Researcher: The binder covers a helical face of the PTS system lactose-specific EIIA component from Lactobacillus, where aromatic and aliphatic side chains lie among a few charged ones.

The target sequence is: MDLENQSKEQKIQLMAFEIISNSGDAFDYFYQSVEKAQNANFKEAEILQKKGNESLNKAHKSQTGLLVSETNKEDIPYSILMVHAQDHLTMAIFFGRMSKLFINLWKEIHKNE

The starting design, a three-helix minibinder of 78 residues, is: MRAAIRRLLERNADHPKFDPVQLRRGAQEELERVERRLAALGDSPEARRARRHLERDAADLREVFEIVDEAEARKAAR

The predicted pose of the binder on its target:
């Protein structure tokens, strides 16, 4: 048994689960932020946006470790779990962008009456 | 696409003051990113499973355009 390879596999699994969990948290925060903005609760919407961005930052930090490993000439097997985790992060980033557009929409709506 | 996200998108895109330009641009950027990752996949069993996940993401992003187009058509019909 190669303890170094087993440790790398466990590290990749941890990174994937952290990415998935933090991306899910970001989705939930962004969704809630739009609901708050729809009800003119803009201070709460901004707090939720900040929490969503913090969750994305945590997920992004986990992803950075993978890039360093590839740069160091290590063969990293293509992992379905890591691909799935990276897709969660990509979609959470997109949803964050979308939620900000909707918050701006509701600010315009409530300004006009 | 998850139903809650779809409903939120439909509700907000239907509003007369919503301008879809930035949403379309963002969805296009992400779709192009997903399609580049699809094109880079090989044929291993792991790659075939990854392809299914990426294809679902691409379908969700294409659905954004459909929802926005339908909302714009409804607004134009008023």
């Amino acid at each position: 048994m190669d303890l170094e390879n087993q440790s790398k596999e466990q590290k990749i699994q941890l990174m994937a689960f952290e990415i998935i969990s933090n991306s899910g948290d970001a989705f939930d925060y962004f969704y809630q932020s739009v609901e708050k903005a729809q009800n003119a609760n803009f201070k709460e919407a901004e707090i939720l946006q900040k929490k969503g961005n913090e969750s994305l930052n945590k997920a992004h930090k986990s992803q950075t470790g993978l890039l360093v490993s590839e740069t160091n000439k290590e063969d990293i097997p293509y992992s379905i779990l890591m691909v799935h985790a990276q897709d969660h992060l990509t979609m959470a980033i997109f949803f964050g962008r979308m939620s900000k557009l909707f918050i701006n929409l509701w600010k315009e709506i409530h300004k006009n009456e | 696409m998850r139903a809650a996200i779809r409903r939120l998108l439909e509700r907000n895109a239907d509003h007369p003051k919503f301008d879809p330009v930035q949403l379309r641009r963002g969805a296009q950027e992400e779709l192009e990113r997903v399609e580049r990752r699809l094109a880079a996949l090989g044929d291993s069993p792991e790659a075939r499973r990854a392809r299914r996940h990426l294809e679902r993401d691409a379908a969700d992003l294409r659905e954004v355009f459909e929802i926005v187009d339908e909302a714009e058509a409804r607004k134009a019909a008023r």

Modeller: Structures and binding outcomes alike are computed here, with nothing measured. Each round starts from the best design so far and is compared with it.

Researcher: What does Ala4Met do in the binder's first helix?

Modeller: Predicted affinity stays about level, so Ala4 remains. Both side chains rest against the target's Tyr31, and the longer methionine finds no additional partner.

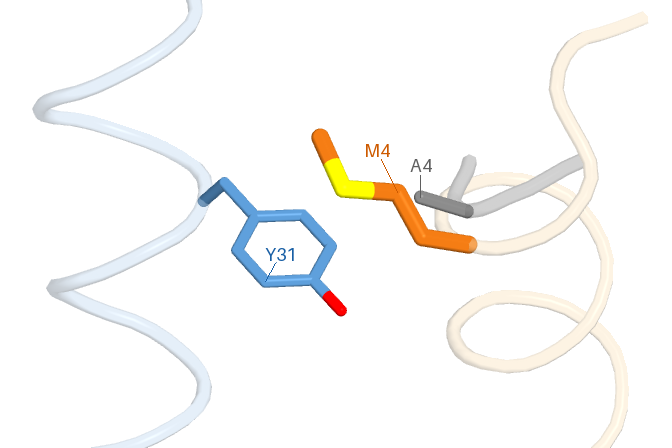
Ala4Met is shown beside the target's Tyr31, with the old side chain gray, the new one orange and the target residue blue. Here and below, any dashes link polar atoms that lie close in one sampled model; the text follows the consensus of the predictions, so the two can differ.

Researcher: And His15Glu, in the loop after that helix?

Modeller: Computed binding goes up, and Glu15 is carried forward. It keeps histidine's contacts with the target's Leu105 and Ile109 and adds Trp106, while binder Leu9 gains target Met98. The benefit may come from closer packing, since no salt bridge appears.

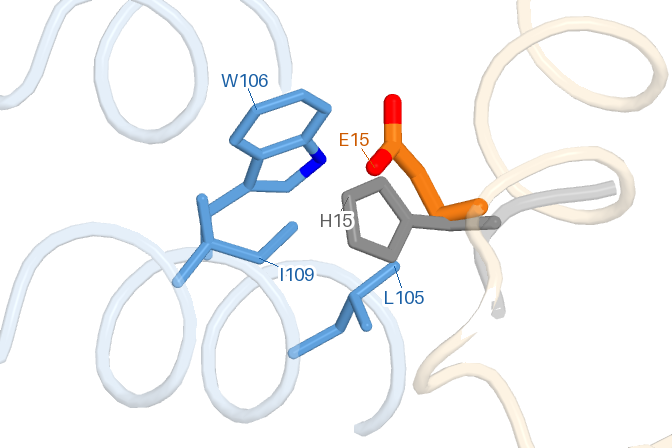
His15Glu is shown with the target's Leu105, Trp106 and Ile109.

Researcher: What about Glu30Phe in the second helix, with His53Leu and Val64Leu in the third?

Modeller: Predicted affinity falls sharply, and the set is dropped. Glu30 lay against target Phe94 and His53 against target His84, while Val64 had no consistent partner. The variant cannot be placed reliably, so its contacts offer no explanation.

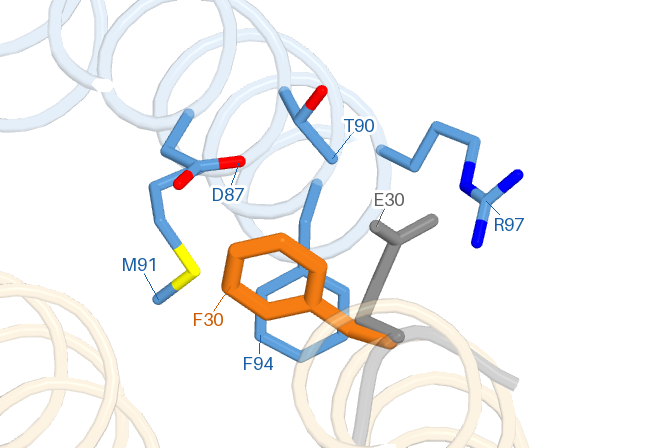
Glu30Phe is overlaid on the earlier pose, near the target's Thr90, Phe94 and Arg97.

Researcher: Next come Arg11Leu, Gly26Gln and Leu54Gly, one in each helix.

Modeller: The predicted effect is strongly negative, leaving no dependable binding position. Arg11 touched target Gln38, Gly26 grazed target Phe94 and Arg97, and Leu54 met target Asp87. Glutamine might crowd the interface, or the new glycine loosen its helix, but neither is tested alone.

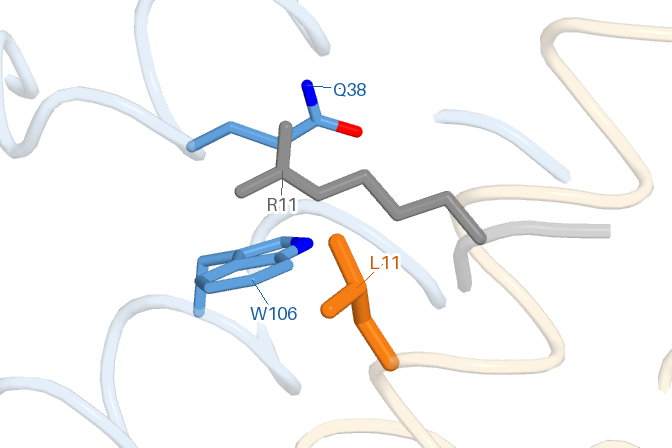
Arg11Leu is overlaid on the earlier pose, beside the target's Gln38 and Trp106.

Researcher: How does Glu15Lys fare in the loop?

Modeller: Computed binding goes down steeply. Glutamate lay against the target's Leu105, Trp106 and Ile109, whereas the lysine variant's placement is uncertain. A long, positive side chain may suit this position poorly.

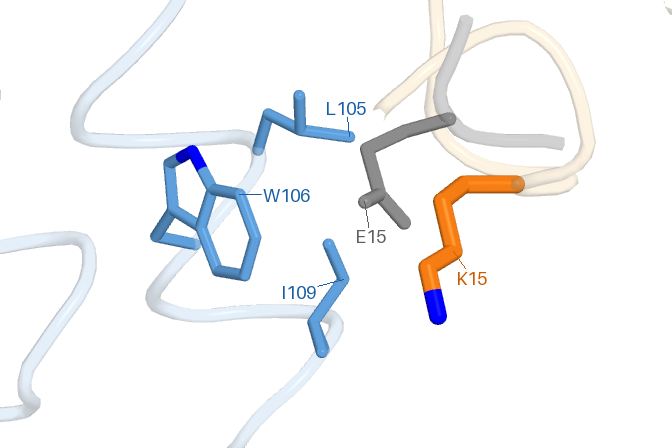
Glu15Lys is overlaid on the earlier pose, with the target's Leu105, Trp106 and Ile109.

Researcher: And Glu15Arg, with Arg33Lys in the second helix and Ala50Leu in the third?

Modeller: The modelled interface deteriorates badly, and the binder shifts. Arg15 keeps target Trp106 and forms a salt bridge with target Glu113, but loses the other loop-side partners of Glu15. Positions 33 and 50 release the target's Thr90 and Ile80, and binder Asn12 loses its hydrogen bond to Trp106. A new salt bridge can accompany an overall loss.

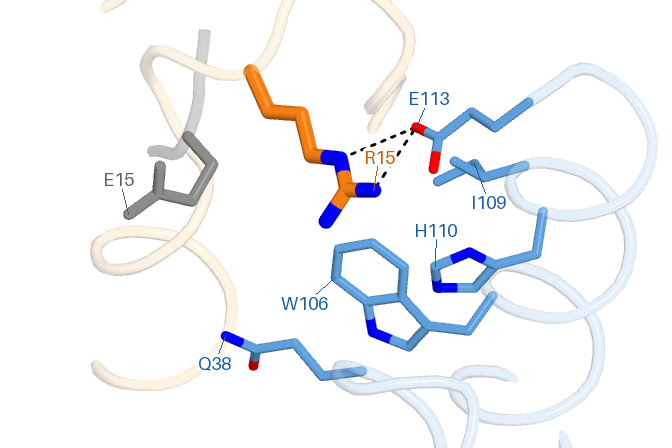
Glu15Arg appears near the target's Trp106, Ile109 and Glu113, with the old binder overlaid on the new pose.

Researcher: What follows from Asn12Glu in the first helix, Lys17Leu in the loop and Asp57Ile in the third helix?

Modeller: Predicted affinity falls a long way, with no trustworthy pose. Asn12 hydrogen-bonded to the target's Gln38 and Trp106, Lys17 touched its Glu108, and Asp57 met its Met91 near Asp87. Replacing the neutral amide could disrupt those bonds, though the three changes cannot be separated.

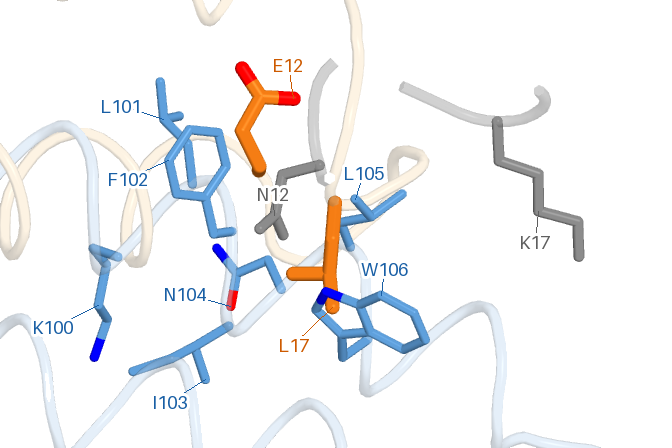
Asn12Glu and Lys17Leu are overlaid on the earlier pose, near the target's Phe102, Leu105 and Trp106.

Researcher: What about Lys17Asp, with Glu29Lys and Arg33Lys in the second helix?

Modeller: Computed binding goes down heavily, and the arrangement becomes uncertain. Lys17 touched target Glu108, Glu29 formed a salt bridge with target Arg97, and Arg33 met target Thr90. Both reversals could bring like charges together.

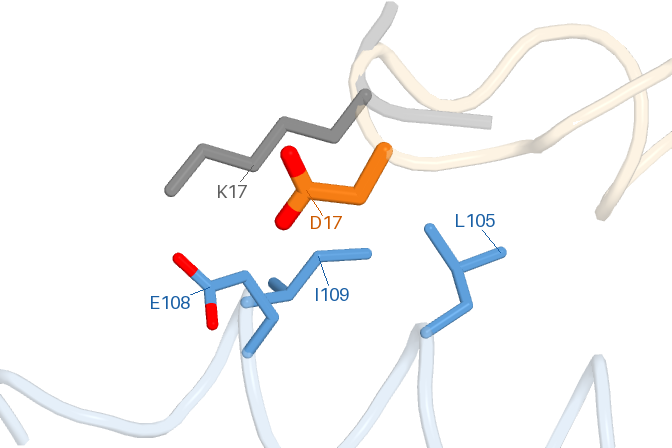
Lys17Asp is overlaid on the earlier pose, beside the target's Leu105, Glu108 and Ile109.

Researcher: And Arg2Trp, near the binder's amino terminus?

Modeller: It has a large negative predicted effect. Arg2 only brushed target Asp28, yet the variant has no reliable placement. Lost charge attraction or added bulk could matter, but so slight a contact explains little.

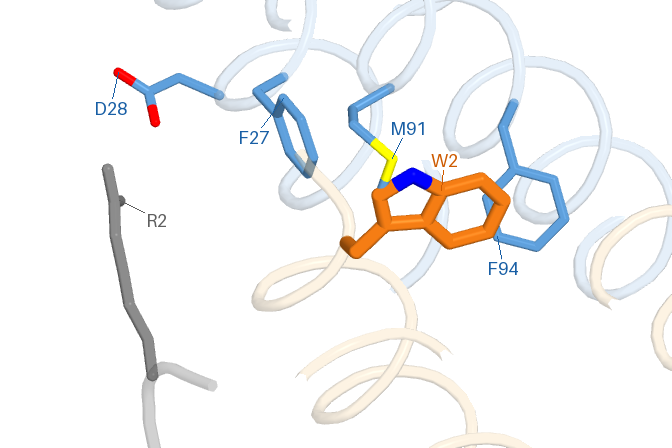
Arg2Trp is overlaid on the earlier pose, near the target's Phe27 and Asp28.

Researcher: How about Ala4Leu, together with Glu30Asp and Arg37Glu in the second helix?

Modeller: The modelled interface deteriorates severely, and the new contacts cannot be read. Ala4 touched target Tyr31, Glu30 touched target Phe94, and Arg37 formed a salt bridge with target Asp87. Turning that attraction into repulsion is one plausible cause.

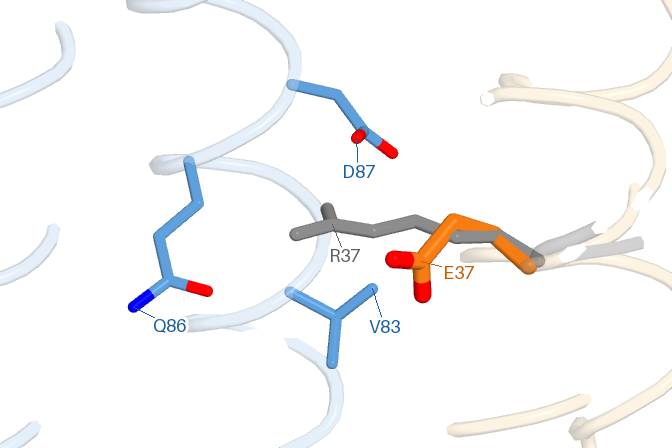
Arg37Glu is overlaid on the earlier pose, with the target's Val83, Gln86 and Asp87.

Researcher: What does Leu61Ile do in the third helix?

Modeller: Computed binding is essentially unchanged, and Leu61 stays. Leucine reaches the target's Met91 and Phe94, while isoleucine keeps only Met91. A differently branched hydrophobic side chain seems tolerable here.

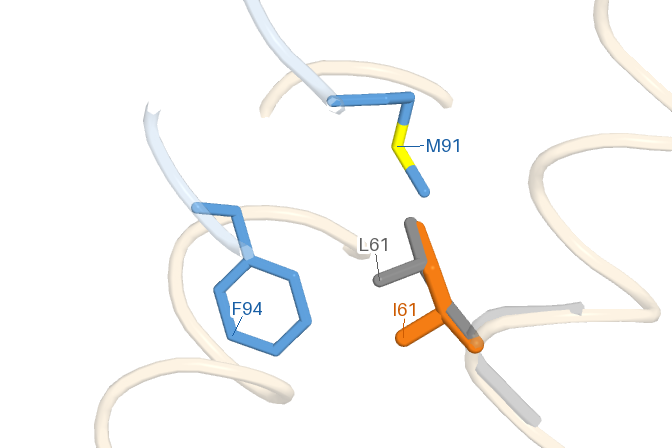
Leu61Ile is shown with the target's Met91 and Phe94.

Researcher: And Glu46Trp, earlier in that helix?

Modeller: Predicted affinity falls markedly. Glutamate skimmed the target's Ile80, whereas tryptophan lies against its Glu70 and Ser79 in a shifted pose. Binder Ala4, Asn12 and His53 lose the target's Tyr31, Gln38 and His84, respectively, suggesting that the large ring gains contacts at the expense of others.

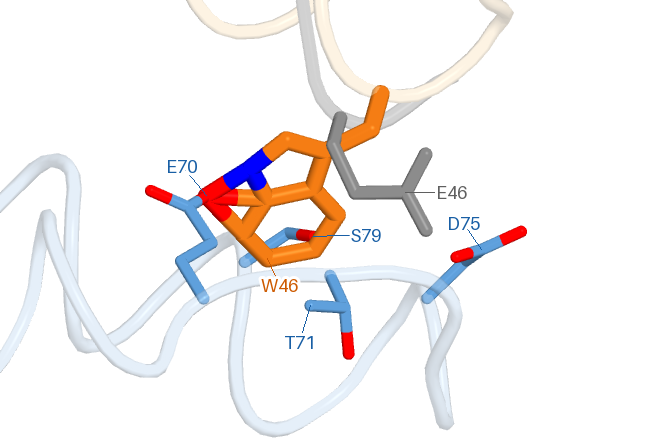
Glu46Trp appears near the target's Glu70 and Ser79, with the old binder overlaid on the new pose.

Researcher: The next round combines Leu23Thr and Arg37Tyr, in the second helix, with Asp57Asn.

Modeller: Computed binding goes far down. Leu23 touched the target's Phe94, Met98 and Phe102, but the smaller, polar threonine keeps only Met98. Tyr37 meets target Gln86 in place of the salt bridge to target Asp87. Asn57 gains a hydrogen bond to Asp87, apparently too little to compensate.

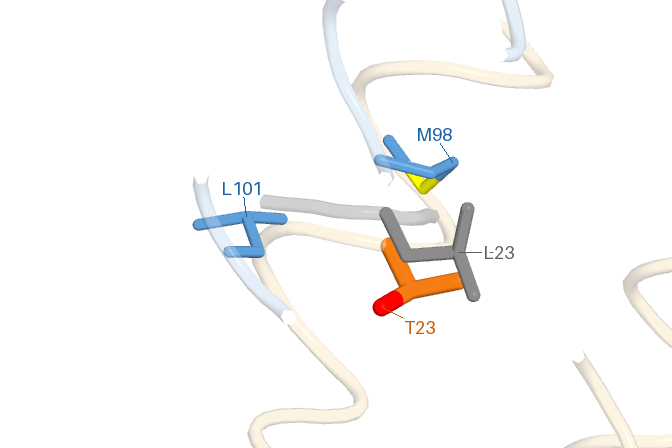
Leu23Thr appears near the target's Met98 and Leu101, with the old binder overlaid on the new pose.

Researcher: What about Arg11Ile alone?

Modeller: The predicted effect is heavily negative. Arg11 leaned on target Gln38, and the variant cannot be positioned with confidence. Leucine here also belonged to a losing set, so this site may prefer a long side chain with a polar tip.

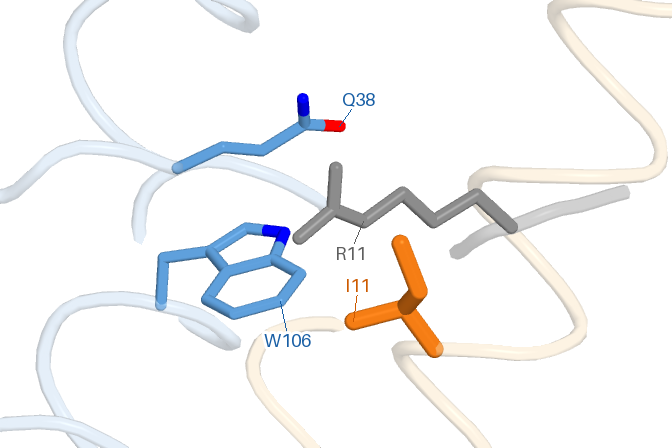
Arg11Ile is overlaid on the earlier pose, beside the target's Gln38 and Trp106.

Researcher: And Glu30Phe, with Arg49Glu and His53Leu in the third helix?

Modeller: The modelled interface improves, and all three join Glu15 in the best design so far. Where Glu30 touched the target's Phe94, Phe30 also reaches its Thr90, Ile93 and Arg97, plausibly burying more nonpolar surface. Glu49 meets target Ile80, whereas arginine had no stable partner, and Leu53 keeps target His84. The earlier losing set had Val64Leu instead of Arg49Glu, so Leu64 may hurt, Glu49 may help, or both.

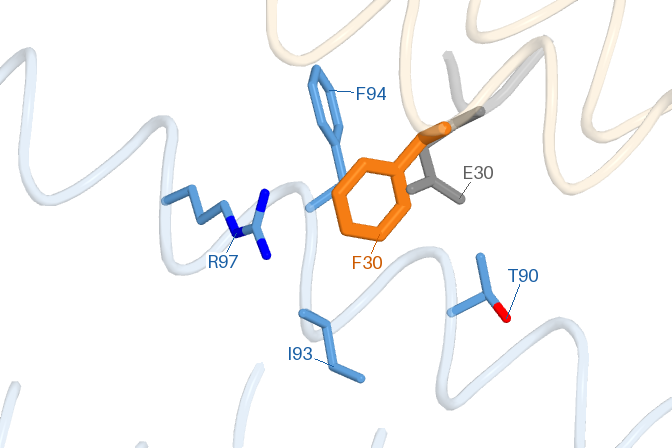
Glu30Phe is shown with the target's Thr90, Ile93, Phe94 and Arg97.

Researcher: What does Arg36Glu do in the second helix?

Modeller: Predicted affinity holds about steady, so Arg36 is retained. Neither side chain consistently touches the target, which may be why the charge reversal is tolerated.

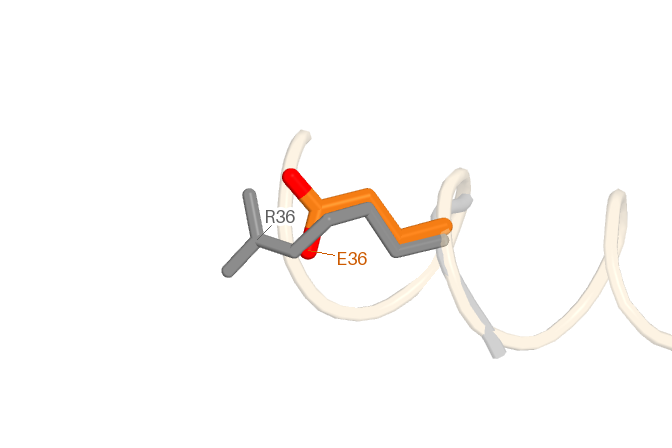
Arg36Glu is shown with no target residue close enough to draw.

Researcher: And Ala27Lys, in the same helix?

Modeller: Computed binding goes down drastically, with no credible placement. Ala27 sits against target Phe94, where a long, charged side chain probably lacks room.

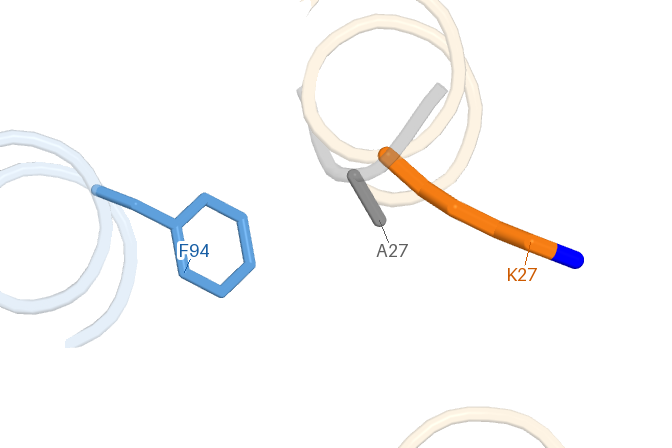
Ala27Lys is overlaid on the earlier pose, beside the target's Phe94.

Researcher: How do Arg2Leu, Ile5Leu and Asp57Glu fare together?

Modeller: Predicted affinity falls greatly, and the pose is unresolved. In the best design so far, Arg2 forms a salt bridge with target Asp28, Ile5 in the first helix meets target Phe27 and Phe95, and Asp57 touches target Asp87 and Met91. Leucine cannot keep that bridge, but the other changes may contribute too.

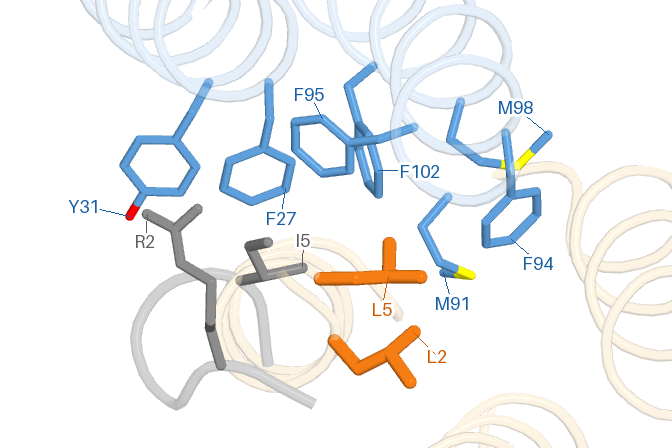
Ile5Leu and Arg2Leu are shown with the target's Phe27, Tyr31 and Phe95.

Researcher: Which design comes out best overall?

Modeller: The one carrying His15Glu, Glu30Phe, Arg49Glu and His53Leu, whose predicted affinity rises above that of the start.

Its sequence is: MRAAIRRLLERNADEPKFDPVQLRRGAQEFLERVERRLAALGDSPEAREARRLLERDAADLREVFEIVDEAEARKAAR

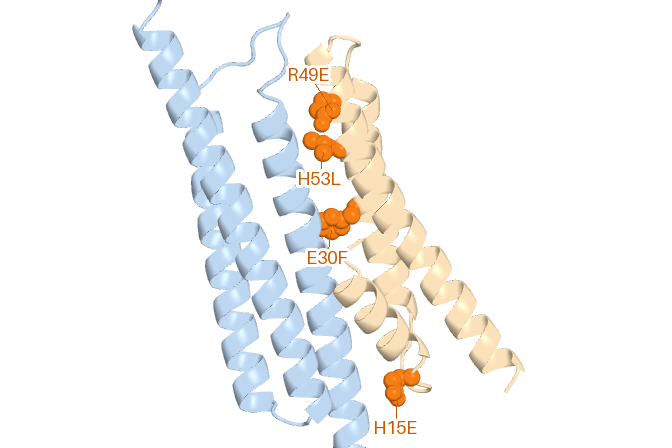
The whole final complex shows the target in pale blue and the binder in pale orange, with side chains that differ from the start as orange spheres.

Researcher: So what does this target want from a binder?

Modeller: The predictions favor nonpolar cover for its hydrophobic face. Binder Ile5, Leu8, Leu9 and Phe18 cover the patch around the target's Phe27, Tyr31, Phe95 and Phe102. Target Phe94 is surrounded by binder Leu23, a small Ala27, an aromatic Phe30, Leu61 and Val64, although Phe30 is supported only in combination with Glu49 and Leu53.

Around that core, they favor glutamate at binder position 15 and retain Asn12 for its hydrogen bond to target Trp106. Binder Arg2, Glu29 and Arg37 supply opposite charges to the target's Asp28, Arg97 and Asp87.

They tolerate Met4, Glu36 and Ile61 in the binder, but disfavor lysine at 15 or 27, tryptophan at 2 or 46, and isoleucine at 11. Reversing the salt-bridging charges also looks costly, though that evidence comes only from combined changes.